# Minibinder variants against a Flavobacteriaceae periplasmic heavy metal sensor

Target sequence: MKTGLLCIALCFSIQCMIAQDCTLSIGGKDKDIIVQVFQLNEEQITQLETWQAELAIKNKLIEEQLQLLLDEHPQSTQEDLTNLAKKYKTKEQELVRISVGYDKKLLGIFNERQYQRYIELCEEALRKPLKVVRPSSPE

Starting binder: MYSYEERIERLSSVLAQLIRKALEKHAESGDDSEAAREEVIRQAMLRIRVFQYVQFEDIEEFLQ

The predicted pose of the binder on its target:
């Protein structure tokens, strides 16, 4: 095989791999289905509700910062708009990072059956499971 | 908040908000000329183009 063809084949192999993180979005629009999908017990539901309340407070603070940014940032030039868009995206990435952190907290209290369910759902959706520290599995 | 659909919804909300502000500023100016109206349209399109580009550059990351 010629060297040029080998390099092209390697580039195409990389491009065939698309995977989004397998997030739960415990503070999102469909947060209530999490209880049913994973069959959470009462202790897990109580913990989930606590984390959802914490997340709502953190999200509200960042959303207020985002609104202030939109209200006060210069918008006269293309450079102004580009800088505004970048700052807005940075704040959105912070929201995503915080949300993923709470998803990991929930995954950390899953039992083995619940975690296996999560892995199966991620595989069906072609998504990469979040990396979490798992307790020693009793069964 | 971080699904692709949620990002589209948020982008749409932000663009509507920014374009509405630009229209309000234009209305306060009192300038009803054709050139002023064309400038508002150009500014609206610029907001759309800039924010779409910045918001979705990570889509290409997924395609690689």
């Amino acid at each position: 095989m010629k060297t040029g063809l080998l390099c092209i084949a390697l580039c195409f192999s990389i491009q065939c791999m698309i995977a989004q993180d397998c997030t739960l979005s415990i503070g999102g629009k469909d947060k209530d289905i999490i209880v049913q999908v994973f069959q959470l017990n009462e202790e897990q539901i109580t913990q989930l509700e606590t984390w959802q309340a914490e997340l709502a407070i953190k999200n509200k603070l960042i959303e207020e910062q985002l609104q202030l940014l939109l209200d006060e940032h210069p918008q006269s030039t293309q450079e102004d708009l580009t800088n505004l868009a970048k700052k807005y995206k940075t704040k959105e990435q912070e929201l995503v990072r915080i949300s993923v952190g709470y998803d990991k907290k929930l995954l950390g209290i899953f039992n083995e059956r619940q975690y296996q369910r999560y892995i199966e759902l991620c595989e069906e959706a072609l998504r990469k499971p979040l990396k979490v520290v798992r307790p020693s599995s009793p069964e | 908040m971080y699904s692709y659909e949620e990002r589209i919804e948020r982008l749409s909300s932000v663009l509507a908000q920014l374009i509405r502000k630009a229209l309000e500023k234009h209305a306060e100016s009192g300038d009803d000329s054709e050139a002023a109206r064309e400038e508002v349209i150009r500014q609206a399109m610029l907001r759309i183009r800039v924010f779409q580009y910045v918001q979705f550059e990570d889509i290409e990351e997924f395609l690689q």

All structures and binding effects described here are computed predictions, not measurements.

## 1. Y2V/E6Q/F51Y

With Y2V/E6Q/F51Y, predicted affinity is much lower than for the starting binder, which remains the incumbent. Originally, loop residue Y2 rests on target V96, E6 grazes target K29, and F51 in helix 2 lies against target L84 and A85. A smaller residue at 2 or a hydroxyl at 51 could weaken this packing, but the variant has no reliable pose to check.

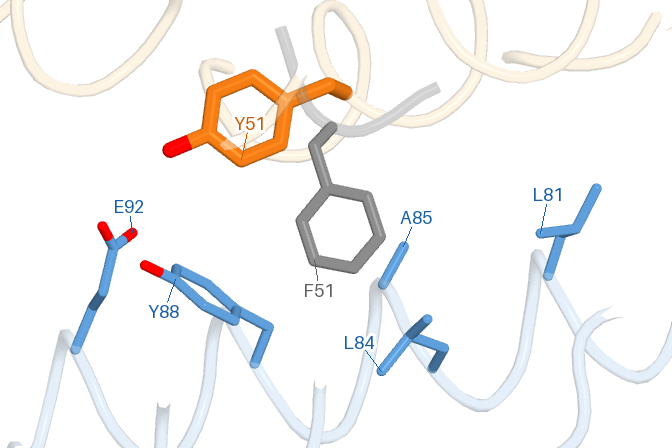
F51Y near target L84, A85 and Y88, with the old side chain gray, the new one orange and target residues blue. Throughout, dashed lines are the polar contacts of just the one model drawn; the discussion ignores those that don't recur across predictions.

## 2. E9V/F51W

E9V/F51W is expected to enhance affinity and becomes the incumbent. The pose shifts, and V9 in helix 1 gives up the glutamate's salt bridge to target K29. W51 keeps target L84 and A85 and also reaches Y88. The larger ring plausibly covers this hydrophobic patch better, though neither mutation is tested alone.

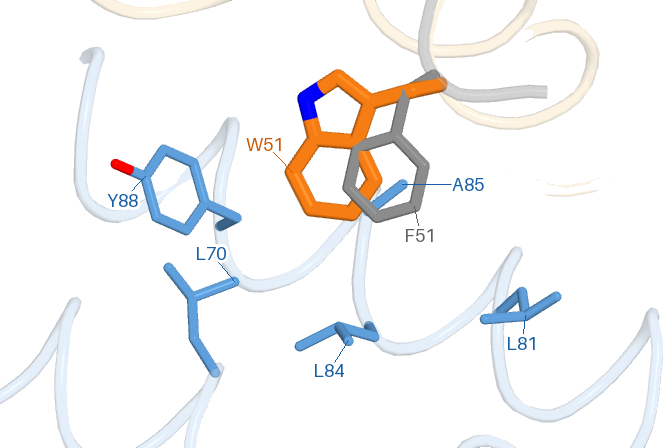
F51W near target L84, A85 and Y88, with the old binder laid onto the new pose.

## 3. Y2R/R47N

Predicted affinity is far lower for Y2R/R47N, and no dependable pose emerges. In the incumbent, Y2 touches target V96, while R47 in helix 2 lies along target L81 and hydrogen-bonds to the Q75 backbone. Asparagine may be too short to do both.

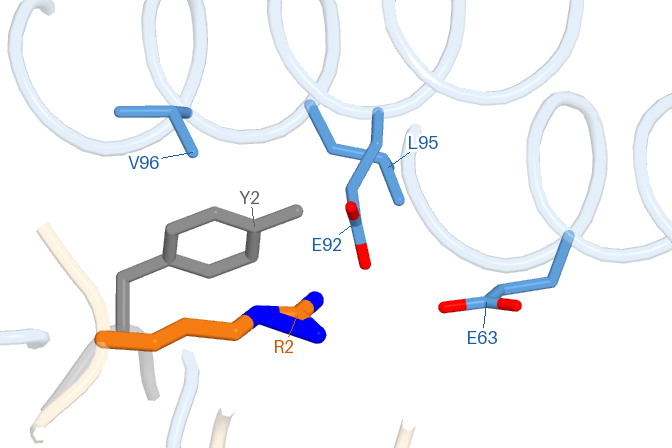
Y2R near target E92, L95 and V96.

## 4. Y2K/K21W

Y2K/K21W is expected to reduce affinity sharply. In a shifted pose, K2 loses the tyrosine's contact with target V96. W21 in helix 1 leans on target Q75, replacing the lysine's hydrogen bond to the D71 backbone. Either loss could matter.

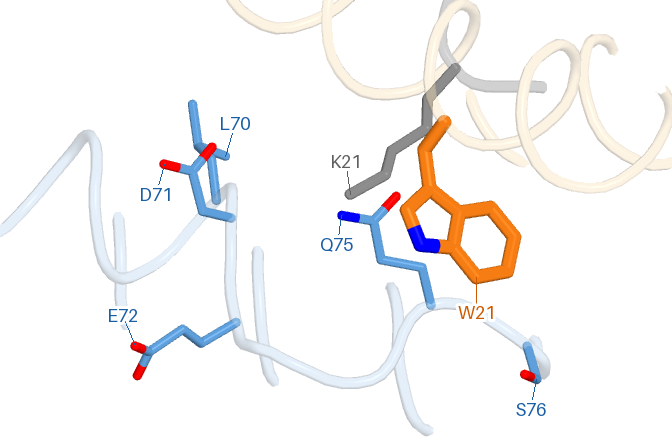
K21W near target D71 and Q75.

## 5. A36G/E57D

A36G/E57D has much lower predicted affinity, and its placement is uncertain. Both sites are in helix 2, where A36 makes no lasting target contact and E57 pairs with target K89. Glycine may destabilize the helix, and aspartate may fall short of the lysine.

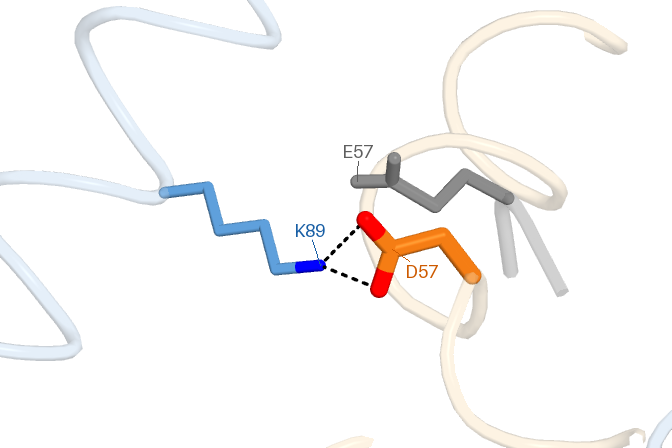
E57D near target K89.

## 6. E6K/K21R

For E6K/K21R, predicted affinity is lower. K6 loses the glutamate's marginal contact with target K29. R21 keeps the hydrogen bond to the target's D71 backbone, adds one to the L70 backbone and forms a salt bridge with D71. These gains leave the decline unexplained.

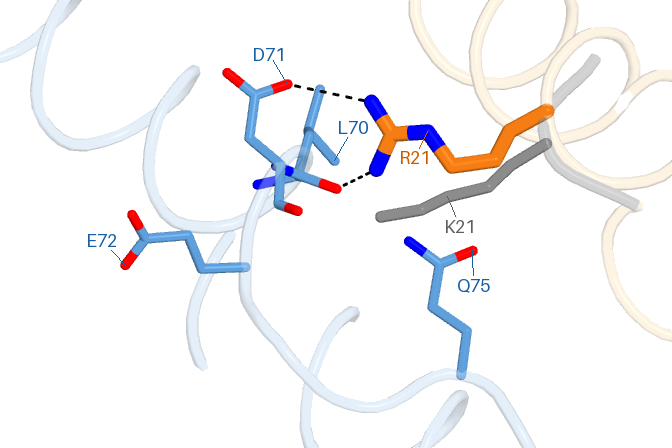
K21R near target L70 and D71.

## 7. R10Y/V50T

R10Y/V50T should greatly reduce affinity, by prediction, and yields no trustworthy pose. The incumbent's R10, in helix 1, forms salt bridges with target E63 and E92 and hydrogen-bonds to Y88. Tyrosine cannot supply that charge. Threonine adds polarity where V50, in helix 2, meets target L81 and T82.

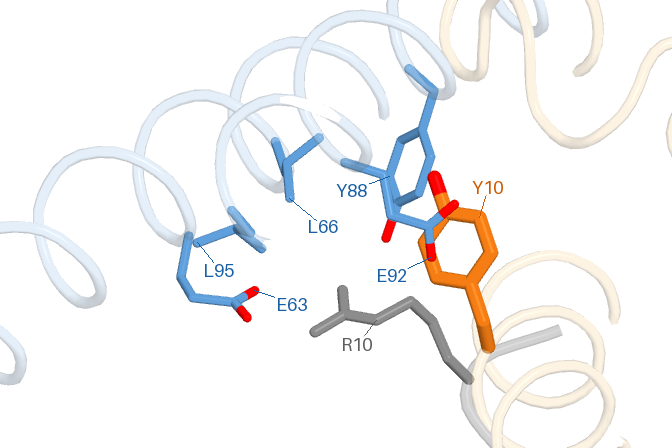
R10Y near target E63, Y88 and E92, with the variant laid onto the earlier pose.

## 8. Q55N/L63F

Predicted affinity is lower with Q55N/L63F, both in helix 2. Like the glutamine, N55 only brushes target A85 and K89, and binder position 63 has no stable target contact before or after. The pose moves, but these contacts offer no clear cause.

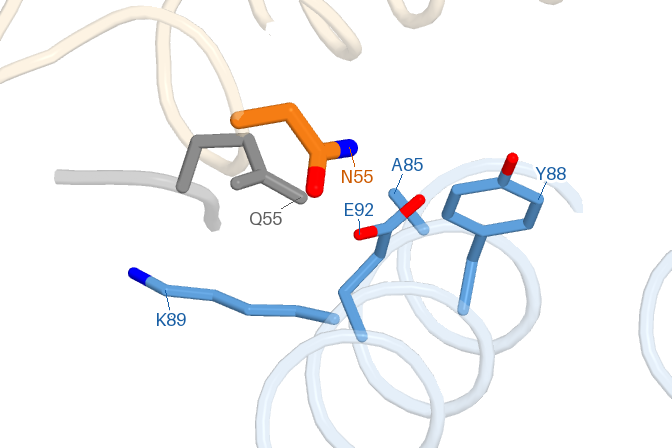
Q55N near target A85 and K89.

## 9. M1F/K25D/E57I

A large reduction in affinity is expected from M1F/K25D/E57I, whose pose is unresolved. In the incumbent, the M1 backbone hydrogen-bonds to target S25, and K25 skims target S76. Isoleucine cannot maintain E57's salt bridge to target K89, one possible cause.

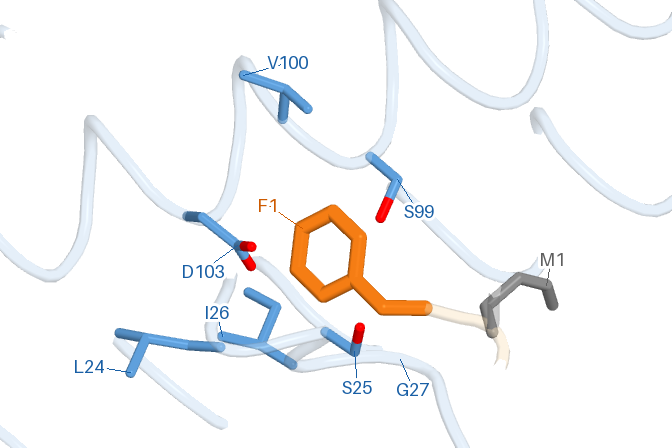
M1F near target L24, S25 and I26, with the variant laid onto the earlier pose.

## 10. Y2F/K21R/V50T

Y2F/K21R/V50T has lower predicted affinity. F2 extends from target V96 to E92 and L95, R21 again adds a hydrogen bond to the target's L70 backbone, and T50 stays against target L81 and T82. Binder R10, however, loses its hydrogen bond to target Y88. That loss or the polar threonine may outweigh the gains.

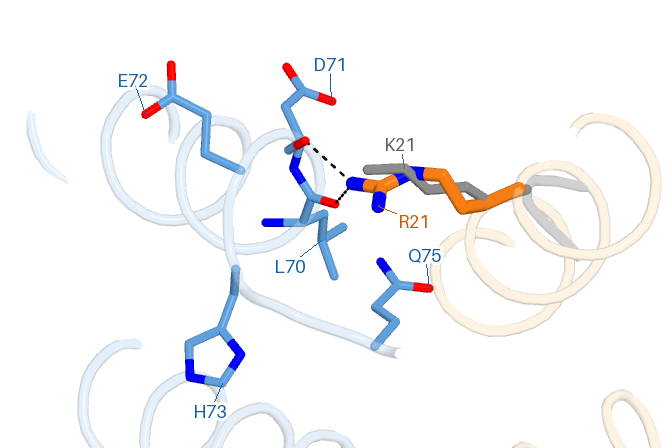
K21R near target L70 and D71.

## 11. R10E/L46Y/F62L

With R10E/L46Y/F62L, predicted affinity is far lower. E10 loses the salt bridges to target E63 and E92 and hardly reaches Y88, suggesting charge repulsion. Y46 in helix 2 retains the leucine's contacts with target Q78 and L81, adding a hydrogen bond to Q78. The pose shifts, binder K21 meets target Q75, and position 62 still lacks a stable contact.

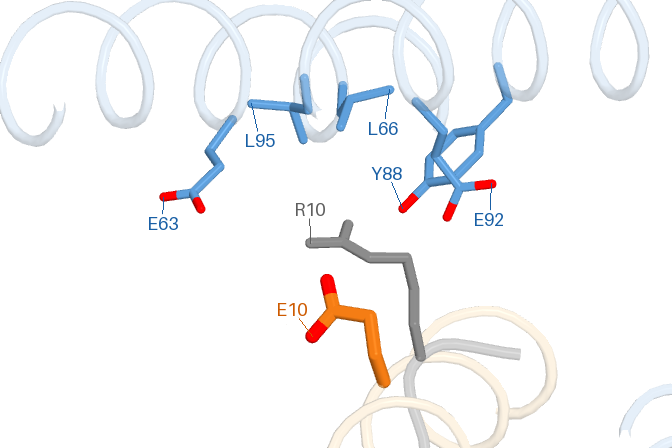
R10E near target E63, Y88 and E92.

## 12. R10I/V14M/F56R

R10I/V14M/F56R is expected to reduce affinity severely and cannot be placed with confidence. Isoleucine again removes the charge facing target E63 and E92. Methionine may crowd the spot where V14, in helix 1, fits against target L70 and Y88. Binder F56 has no persistent contact to lose.

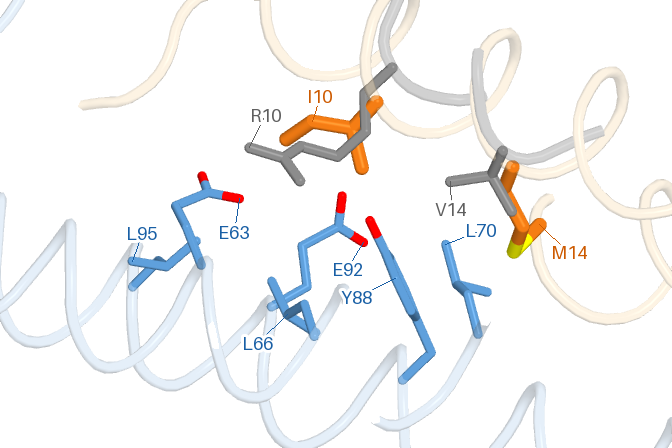
R10I and V14M near target E63, L70, Y88 and E92, with the variant laid onto the earlier pose.

## 13. A22L/E38Q/Q55F

Predicted affinity is higher for A22L/E38Q/Q55F, the new incumbent. Positions 22 and 38 make no stable target contact before or after. Where glutamine only grazed target A85 and K89, F55 packs against Y88. Binder W51 also reaches target L70, and K21 trades its hydrogen bond to the target's D71 backbone for a salt bridge with that residue. Added aromatic packing is a likely, unisolated contributor.

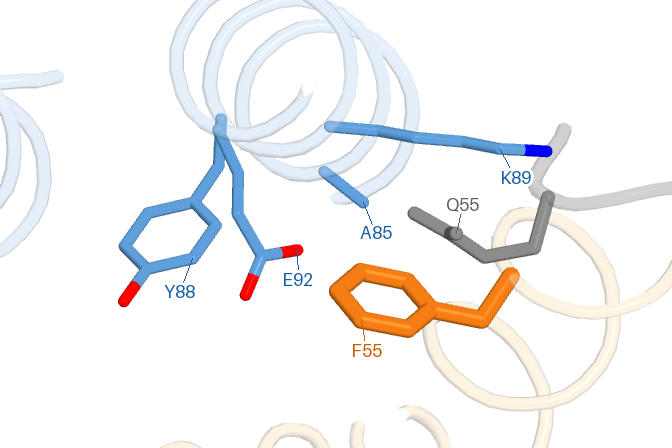
Q55F near target A85, Y88 and K89.

## 14. L46M/F62M

L46M/F62M is expected to reduce affinity. M46 preserves contact with target Q78 and L81, but M62 loses the phenylalanine's packing on target I14 and M17. As the pose shifts, binder Y2 leaves target E92 and R10 stops packing against target Y88. Reduced packing may account for the decline.

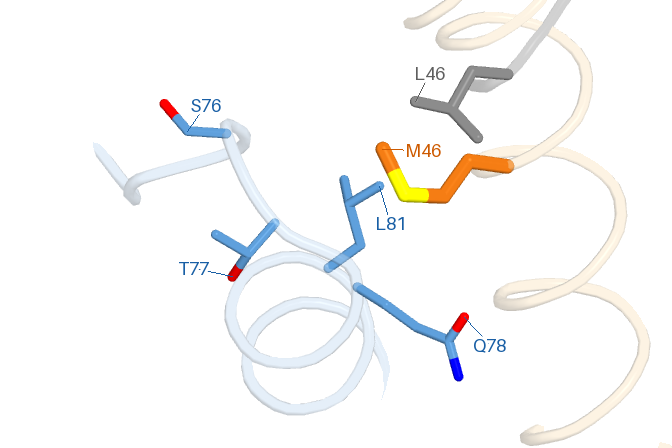
L46M near target Q78 and L81.

## 15. S13R/Q52T

S13R/Q52T has higher predicted affinity and takes over as incumbent. Neither position, in helices 1 and 2 respectively, holds a target contact before or after. Binder E57 regains its salt bridge to target K89, while R10 loses its hydrogen bond and packing with target Y88. The benefit may be indirect; the contacts do not settle it.

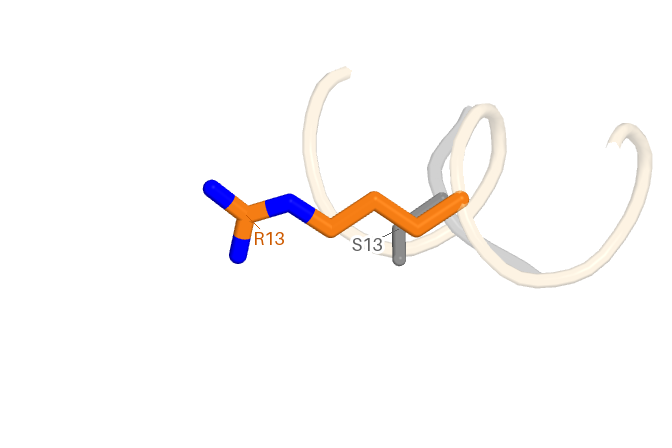
S13R, with no target residue close enough to draw.

## 16. M1F/Q17R

Predicted affinity is essentially unchanged by M1F/Q17R, so the incumbent stays. Methionine only skimmed target Q93 and V96, whereas F1 rests on K89, E92 and Q93. R17 in helix 1 keeps the hydrogen bond to target Q67, touches L70 and pairs with D71. Binder K21 loses its own D71 salt bridge and R10 its packing on target E92, so gains and losses may cancel.

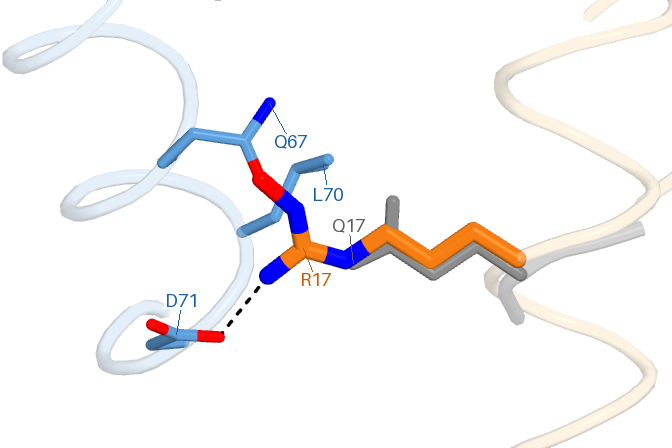
Q17R near target Q67, L70 and D71.

## 17. R10Q/R47Y/F62V

For R10Q/R47Y/F62V, predicted affinity is lower. Q10 still touches target E92 but forms no salt bridge with it or E63. Y47 keeps target L81 without the hydrogen bond to the Q75 backbone. V62 retains contact with target I18, while binder V14 loses target L70. The missing polar interactions are plausible causes.

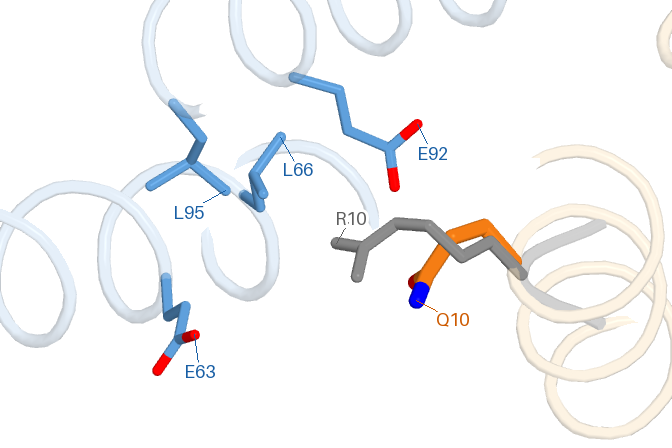
R10Q near target E63 and E92.

## 18. Q17I/V50Y

Q17I/V50Y is expected to reduce affinity markedly, with no credible pose. Isoleucine cannot reproduce Q17's hydrogen bond to target Q67, and tyrosine may be too bulky where V50 sits against target Q78, L81 and T82.

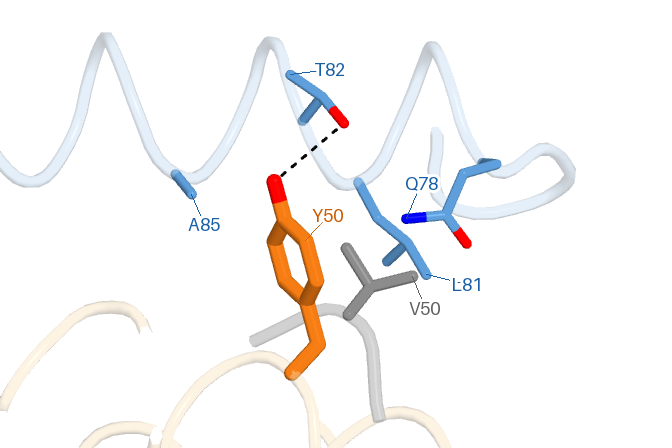
V50Y near target Q78, L81 and T82.

## The best design

Variant 15 is best overall, carrying E9V, S13R, A22L, E38Q, F51W, Q52T and Q55F. Its predicted affinity is much higher than the starting binder's, and its interface is modelled with confidence.

Final binder: MYSYEERIVRLSRVLAQLIRKLLEKHAESGDDSEAARQEVIRQAMLRIRVWTYVFFEDIEEFLQ

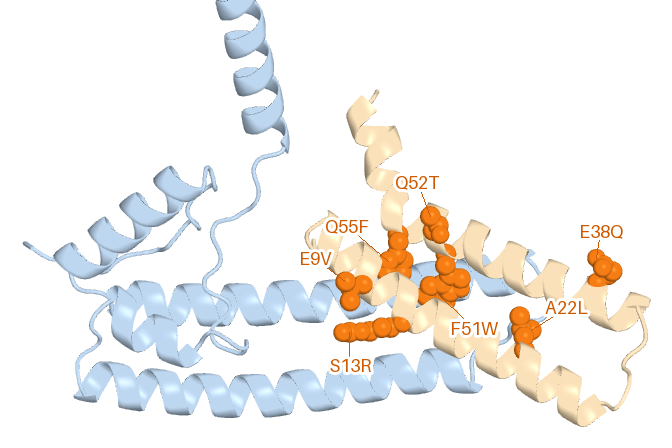
The final complex, with the target pale blue, the binder pale orange and side chains that differ from the start as orange spheres.

## What this target wants

The predictions favor a hydrophobic center with charged and polar partners around it, although every variant combines mutations, so individual preferences are inferences. Large aromatics at binder 51 and 55 flank target Y88, with W51 also covering L70, L84 and A85. Compact valines suit 14, against target L70 and Y88, and 50, against L81 and T82. Binder L46 packs on target Q78 and L81, V54 on A85, K86 and K89, and Y2 on E92 and V96.

Among polar positions, the models favor arginine at binder 10, between target E63 and E92; every variant replacing it has lower predicted affinity. They also favor keeping K21 for target D71, R47 for the Q75 backbone, E57 for K89, and a hydrogen-bonding residue at 17 for Q67.

Changes to avoid, on these predictions, include neutral or acidic residues at 10, nonaromatic residues at 2, polar or bulky residues at 50, and a shortened or uncharged side chain at 57. Extra contacts alone, such as those of R21, do not ensure higher predicted affinity.